Mutations in a minibinder directed at a Klenkia universal stress protein

A tryptophan, with its broad indole ring, sits between a threonine and a valine on a β-strand near the C-terminal end of the target sequence. That sequence belongs to a universal stress protein from Klenkia and may represent a single domain.

The target sequence was MELGQVDGSWPGADAWLVCGVSGSPNSRAALRWALREAAERDAKVMAVRVWAGGAAAARAECERDLVATVRAAVQDTGVRGRTWVRLLDGDPDGVLAALAEEADLLVLGSHEVSHGG

The starting minibinder, 89 residues long, was MKTLKELTKEFLKKGKPKYEIPEGVTVYVEDGFVIVEYEDGEDEYYVVDKDGNVYLYDEDVFLNTEFLTPEQKKKAKKLLKKALEKVLQ

All structures and changes in binding described here were computed, and none has been checked by experiment. At each step a script mutated the best design so far, and the variant was compared with that design. The starting binder could not be placed reliably on the target.

The first step combined D49W and F62W, on the binder's fourth and sixth strands, and left predicted binding about the same. Despite the added aromatic surface, the variant still had no reliable placement, and it was set aside.

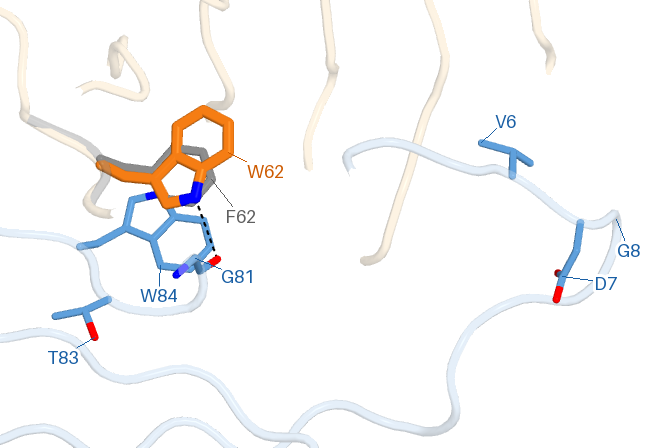
F62W near target Gly81, Thr83 and Trp84, with the old side chain gray, the new one orange and target residues blue, as in all close-ups. Throughout, dashed lines are the polar contacts of just the one model drawn; the text goes by what most predictions agree on, which may be fewer bonds.

Pairing F62W with the loop mutation D60E also had a neutral predicted effect. Here the model did show contacts: binder Trp62 lay against target Trp84 and formed backbone hydrogen bonds with Thr83 and Val85, while binder Glu60 met target Arg80 and bonded to the backbone of Gly81. Neither mutation was kept.

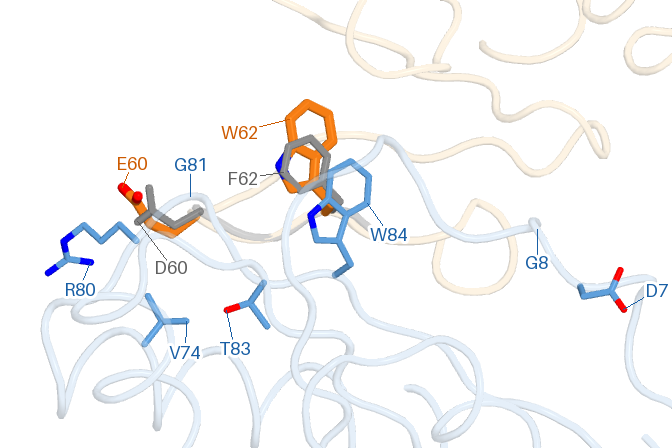
F62W and D60E with target Arg80, Gly81, Thr83 and Trp84.

Y55W, on the fifth strand, was predicted to be helpful. Where the tyrosine design had lacked a defined position, the new indole rested against target Trp10, Met46, Trp84 and Arg86. The larger ring probably covered this aromatic and aliphatic patch more fully, anchoring the binder. This variant became the best design so far.

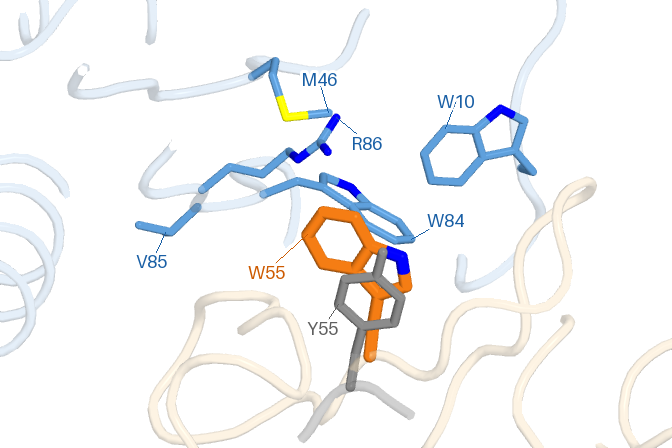
Y55W among target Trp10, Met46, Trp84 and Arg86.

With F33L, on the third strand, computed binding went up, and the mutation was retained. Binder Phe33 had touched target Leu3, Val6 and Gly8, whereas Leu33, in a repositioned binder, met Pro11, Gly12 and Trp84. Other contacts with the target's N-terminus were lost, and binder Glu66 gained a salt bridge with target Arg86. The smaller side chain may have allowed a better overall seating.

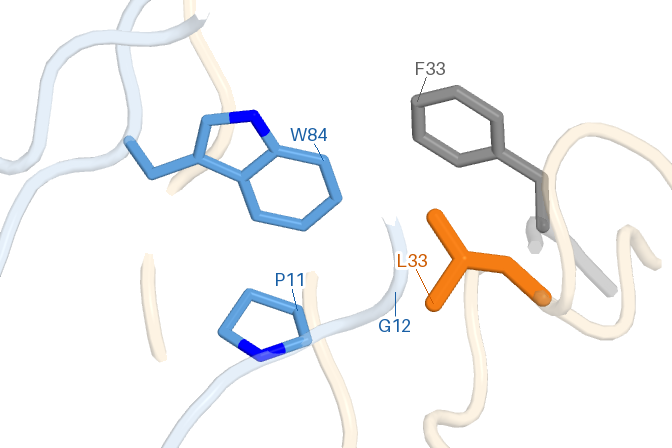
F33L near target Pro11, Gly12 and Trp84, with the old binder superimposed on the new pose.

Predicted binding was much weaker after L63K, on the sixth strand. The leucine had nestled against target Val67 and Val85, and with lysine the binder could no longer be placed reliably. A charged amine was presumably a poor partner for these valines, which offer it no hydrogen bonds. Leucine stayed.

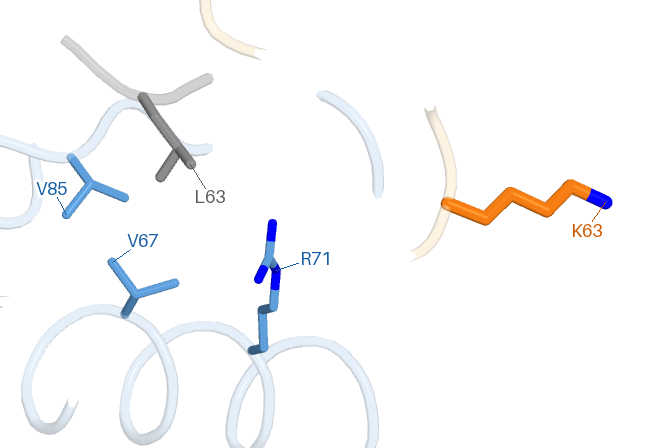
L63K near target Val67, Arg71 and Val85, with the variant superimposed on the earlier design's pose.

The loop mutations E59Y and E66D together had a negative predicted effect and were discarded. Binder Tyr59 still lay against target Arg71 but could not form the glutamate's salt bridge, while the shorter Asp66 kept its ion pair with target Arg86. The lost charge or the shorter reach might have mattered, but the two were not separated.

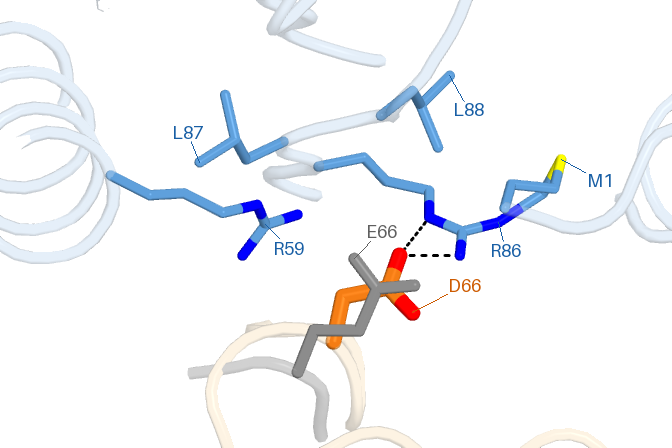
E66D beside target Arg86 and Leu87.

Computed binding went down sharply with G32P, E59Y and D60G, all in loops, and none was kept. Binder Pro32 gained a contact with target Gly12, but Tyr59 left Arg71 and only grazed Arg80. Binder Gly60 retained the backbone bond to target Gly81 while giving up the aspartate's packing and salt bridge with Arg80. Binder Trp55 also lost target Met46, and binder Asp58 its hydrogen bond to Arg71, suggesting a wider disturbance.

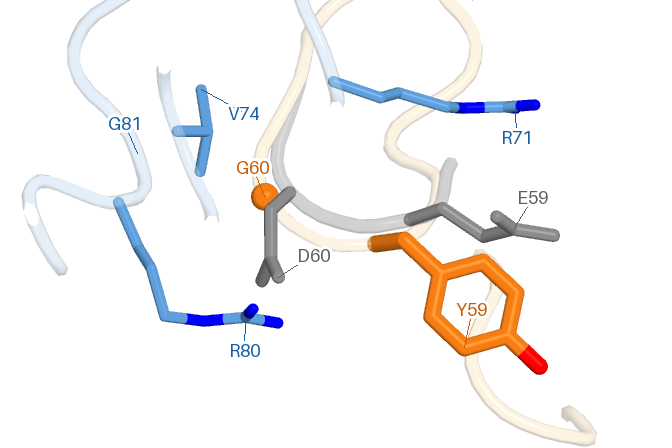
D60G and E59Y near target Arg71, Arg80 and Gly81.

V61I and N64H, both on the sixth strand, gave stronger predicted binding and were carried forward. Binder Ile61 kept the valine's contacts with target Arg71 and Val85 and also reached Val70, plausibly filling a hydrophobic recess with its extra carbon. Binder His64 lay against target Arg86, without the backbone bond that the asparagine had made to Val85. The gain belonged to the pair.

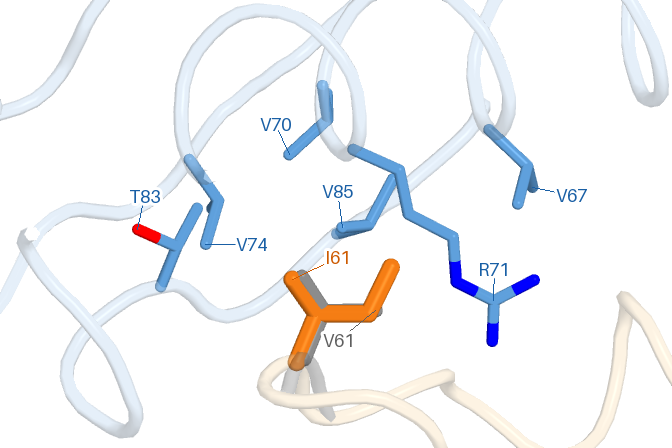
V61I among target Val70, Arg71 and Val85.

I61G was predicted to be very harmful and was rejected. Removing the side chain that had touched target Val70, Arg71 and Val85 left the binder without a dependable position. Glycine probably both emptied the recess and loosened the strand, since it favors β-structure far less than isoleucine does.

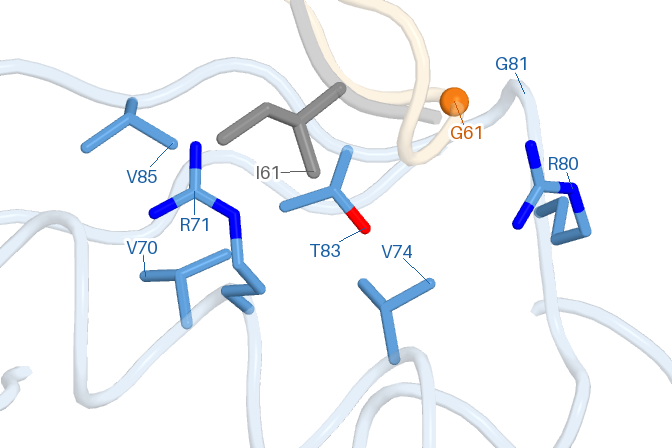
I61G near target Val70, Arg71 and Val85.

The predicted effect of Y57W, D60H and F62M was strongly negative, and all three were dropped. On the fifth strand, binder Trp57 touched target Gly81 as the tyrosine had. Binder His60 lost the aspartate's salt bridge with target Arg80 and its contact with Val74. Binder Met62 preserved the backbone bonds to target Thr83 and Val85 and the packing on Trp84, but no longer covered Gly81. These modest differences did not fully explain so large a fall.

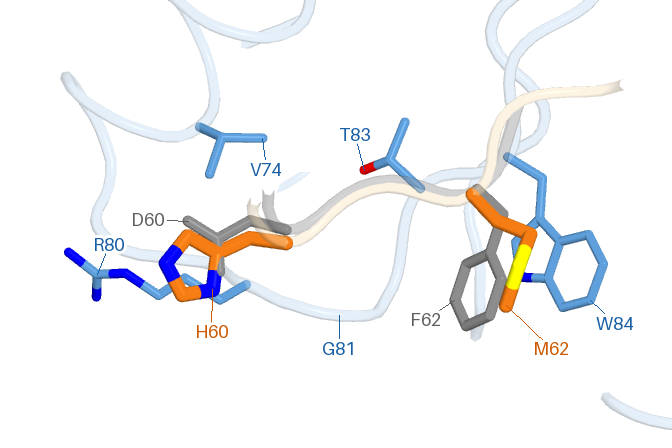
F62M and D60H with target Val74, Arg80, Gly81 and Trp84.

Combining F62M with the loop mutation F67K made predicted binding far weaker. No reliable placement remained. Binder Phe62 had covered target Gly81 and Trp84, and binder Phe67 had lain among target Glu63, Leu66, Val67, Val85, Arg86 and Leu87. Lysine seemed ill suited to that largely nonpolar pocket, although the methionine may have contributed. Both phenylalanines stayed.

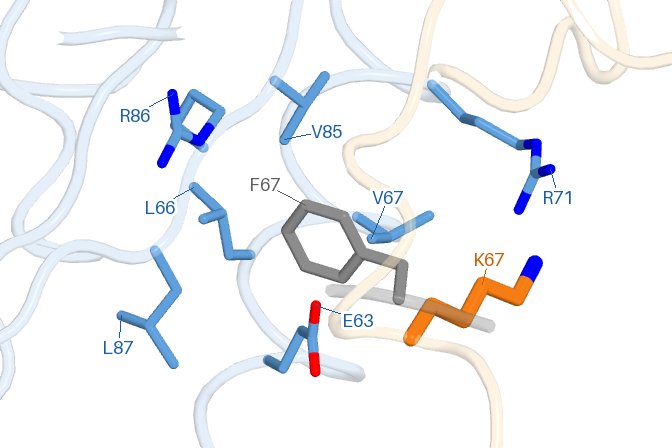
F67K near target Glu63, Leu66, Val67, Val85 and Leu87.

V47N, on the fourth strand, sent computed binding steeply down and was not adopted. The valine had rested on target Trp84, whereas the asparagine only brushed Trp84 and Val6. The binder moved, its Leu33 losing target Pro11 and Trp84, and its Glu66 losing a hydrogen bond to the backbone of target Leu87. A polar amide apparently unsettled the nonpolar cluster around the indole.

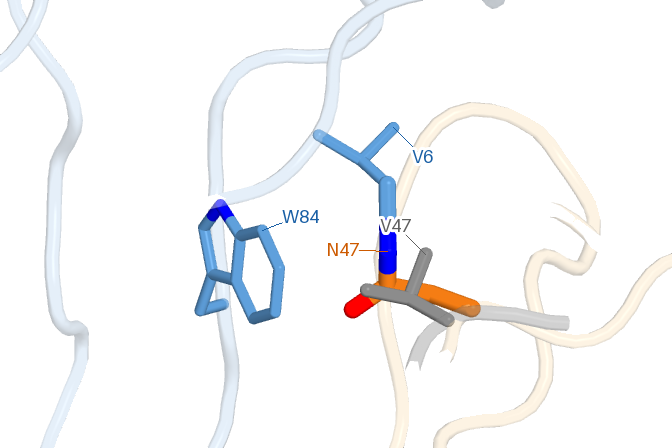
V47N beside target Val6 and Trp84.

D31W and F67Y, both in loops, were together predicted to be highly harmful and were abandoned. Binder Trp31 traded a salt bridge with target Lys44 for packing on Lys44 and Trp84. Binder Tyr67 hydrogen-bonded to the backbone of target Glu63 and still touched Val67, but lost Leu66, Val85, Arg86 and Leu87. Binder Ile61 also lost target Val70. The hydroxyl may have drawn the ring out of its pocket, though this was not tested alone.

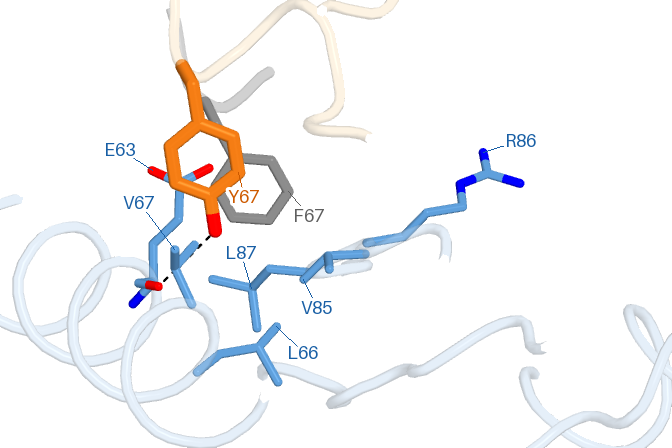
F67Y with target Glu63, Leu66, Val67, Val85 and Leu87.

Computed binding hardly changed with H64F. Like the histidine, binder Phe64 lay against target Arg86, and it added a backbone bond to Val85. Either flat ring seemed able to accompany the arginine, and histidine was retained.

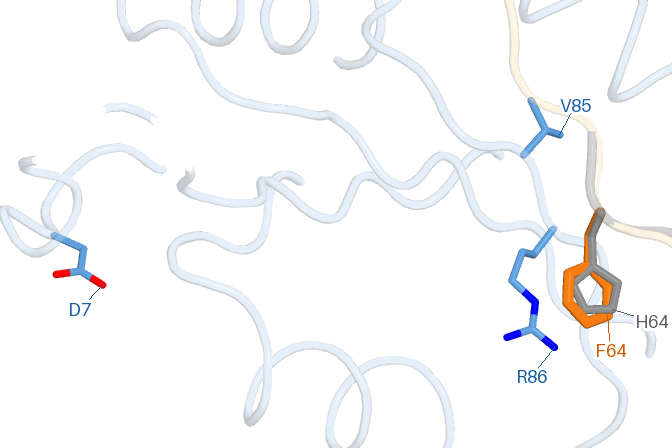
H64F beside target Val85 and Arg86.

D31N was predicted to be harmless but offered no gain, so aspartate stayed. The salt bridge from this binder loop to target Lys44 gave way to glancing contacts with Gly12, Ala13 and Asp14. That ion pair evidently contributed little, so its loss was unlikely to explain the earlier result with D31W and F67Y.

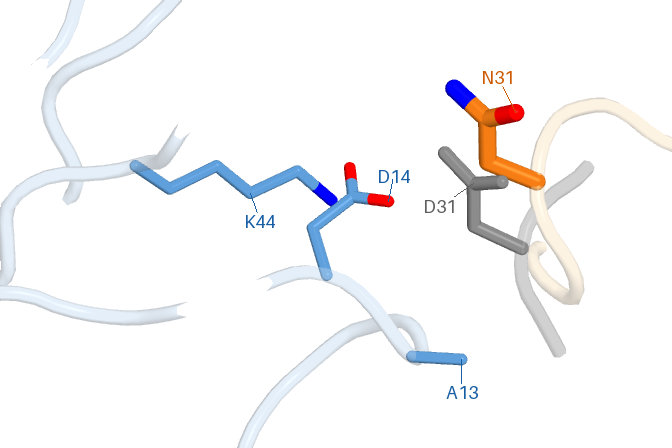
D31N near target Ala13, Asp14 and Lys44.

The loop mutations P17E, E44S and D60E had a positive predicted effect and entered the best design so far. Binder positions 17 and 44 had no persistent target contact before or after. Binder Glu60 kept the packing on target Val74 and Arg80 and the backbone bond to Gly81, but not the aspartate's salt bridge, while binder Asp49 newly touched target Pro11. The contacts offered no clear explanation, and no single mutation could be credited.

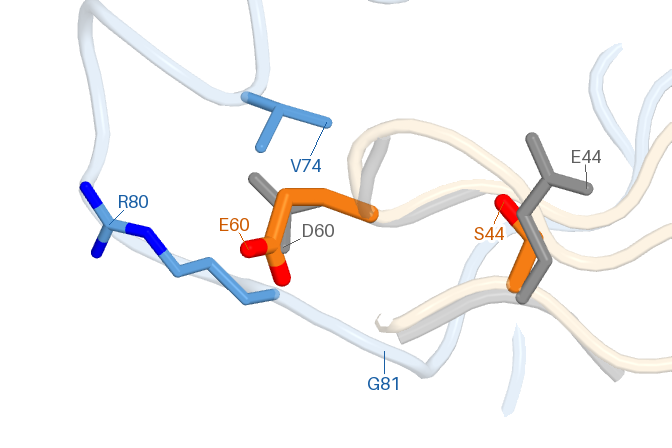
D60E and E44S, with target Val74, Arg80 and Gly81.

V48I, on the fourth strand, left predicted binding essentially unchanged and was not taken up. Neither side chain made lasting contact with the target, consistent with a conservative exchange outside the interface.

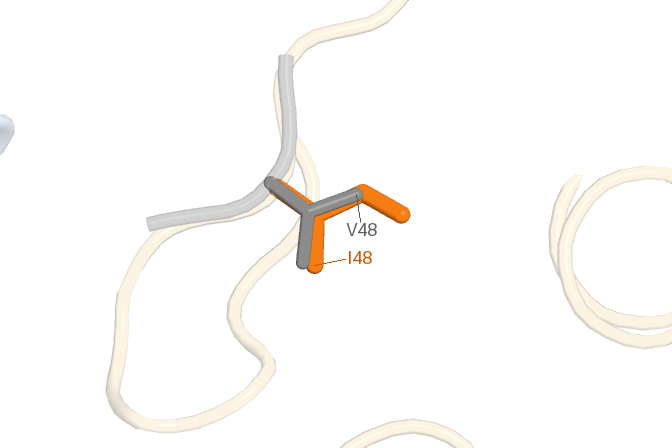
V48I, with no target residue close enough to be drawn.

Predicted binding became much weaker with I61G, F62E and H64S, and the set was rejected. The sixth strand, which carried all three, slipped along the target by two residues. Binder Ser64 left target Arg86 and took over Phe62's contacts with Thr83, Trp84 and Val85, while binder Glu62 paired with target Gly81 and formed a salt bridge with Arg80. Binder Gly61 scarcely reached the target. Backbone pairing thus survived, but apparently could not make up for the missing nonpolar side chains.

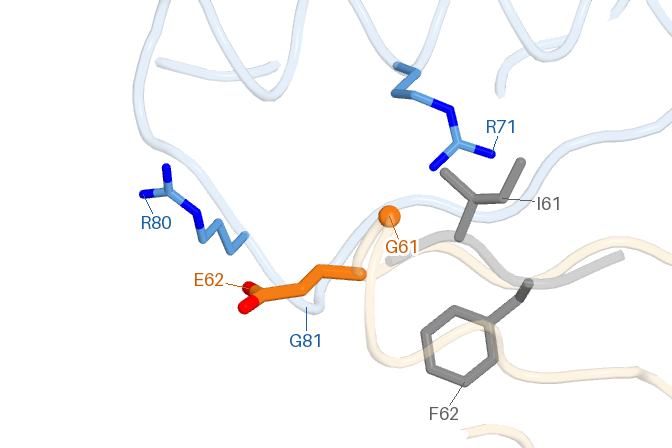
F62E and I61G near target Arg71, Arg80 and Gly81, with the old binder superimposed on the new pose.

The loop mutation E59K made no appreciable difference to computed binding, and glutamate stayed. Binder Lys59 still packed against target Arg71, although a like charge had replaced the salt bridge. Charge here therefore seemed unimportant, which argued against the lost ion pair as the cause of the earlier declines involving E59Y.

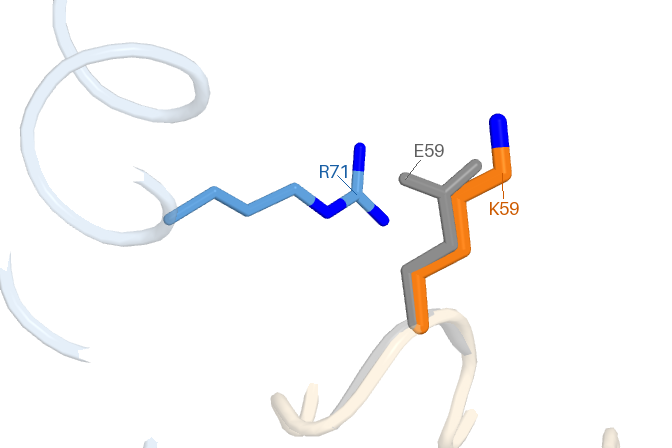
E59K beside target Arg71.

The best design overall carried P17E, F33L, E44S, Y55W, D60E, V61I and N64H. Its predicted binding was far stronger than that of the starting binder, and its interface was modeled with confidence.

Its sequence was MKTLKELTKEFLKKGKEKYEIPEGVTVYVEDGLVIVEYEDGEDSYYVVDKDGNVWLYDEEIFLHTEFLTPEQKKKAKKLLKKALEKVLQ

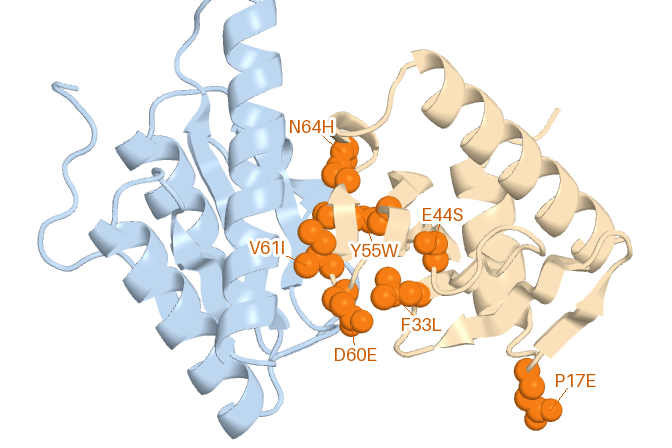
The final complex, with the target pale blue, the binder pale orange and side chains that differ from the start shown as orange spheres.

The predictions favored a binder that paired a strand with the target's backbone and packed nonpolar side chains on both faces of that pairing. Binder Glu60 and Phe62 supplied the backbone bonds to target Gly81, Thr83 and Val85. On one face, target Trp84 was best served by a large aromatic at binder position 55, aliphatic residues at 33 and 47, and phenylalanine at 62. On the other, the surface formed by target Leu66, Val67, Val70, Val85 and Leu87 favored branched hydrophobic residues at binder positions 61 and 63 and phenylalanine at 67, although positions 62 and 67 were varied only in combinations.

The rim appeared more tolerant. Binder position 64 accepted either histidine or phenylalanine beside target Arg86. Acidic residues at binder positions 58, 60 and 66 accompanied target Arg71, Arg80 and Arg86, respectively, but the salt bridges from positions 31 and 59 were dispensable in the models. Above all, the predictions favored avoiding glycine at binder position 61 and polar or charged side chains at 47, 63 and probably 67, where new hydrogen-bonding groups were no substitute for close nonpolar packing.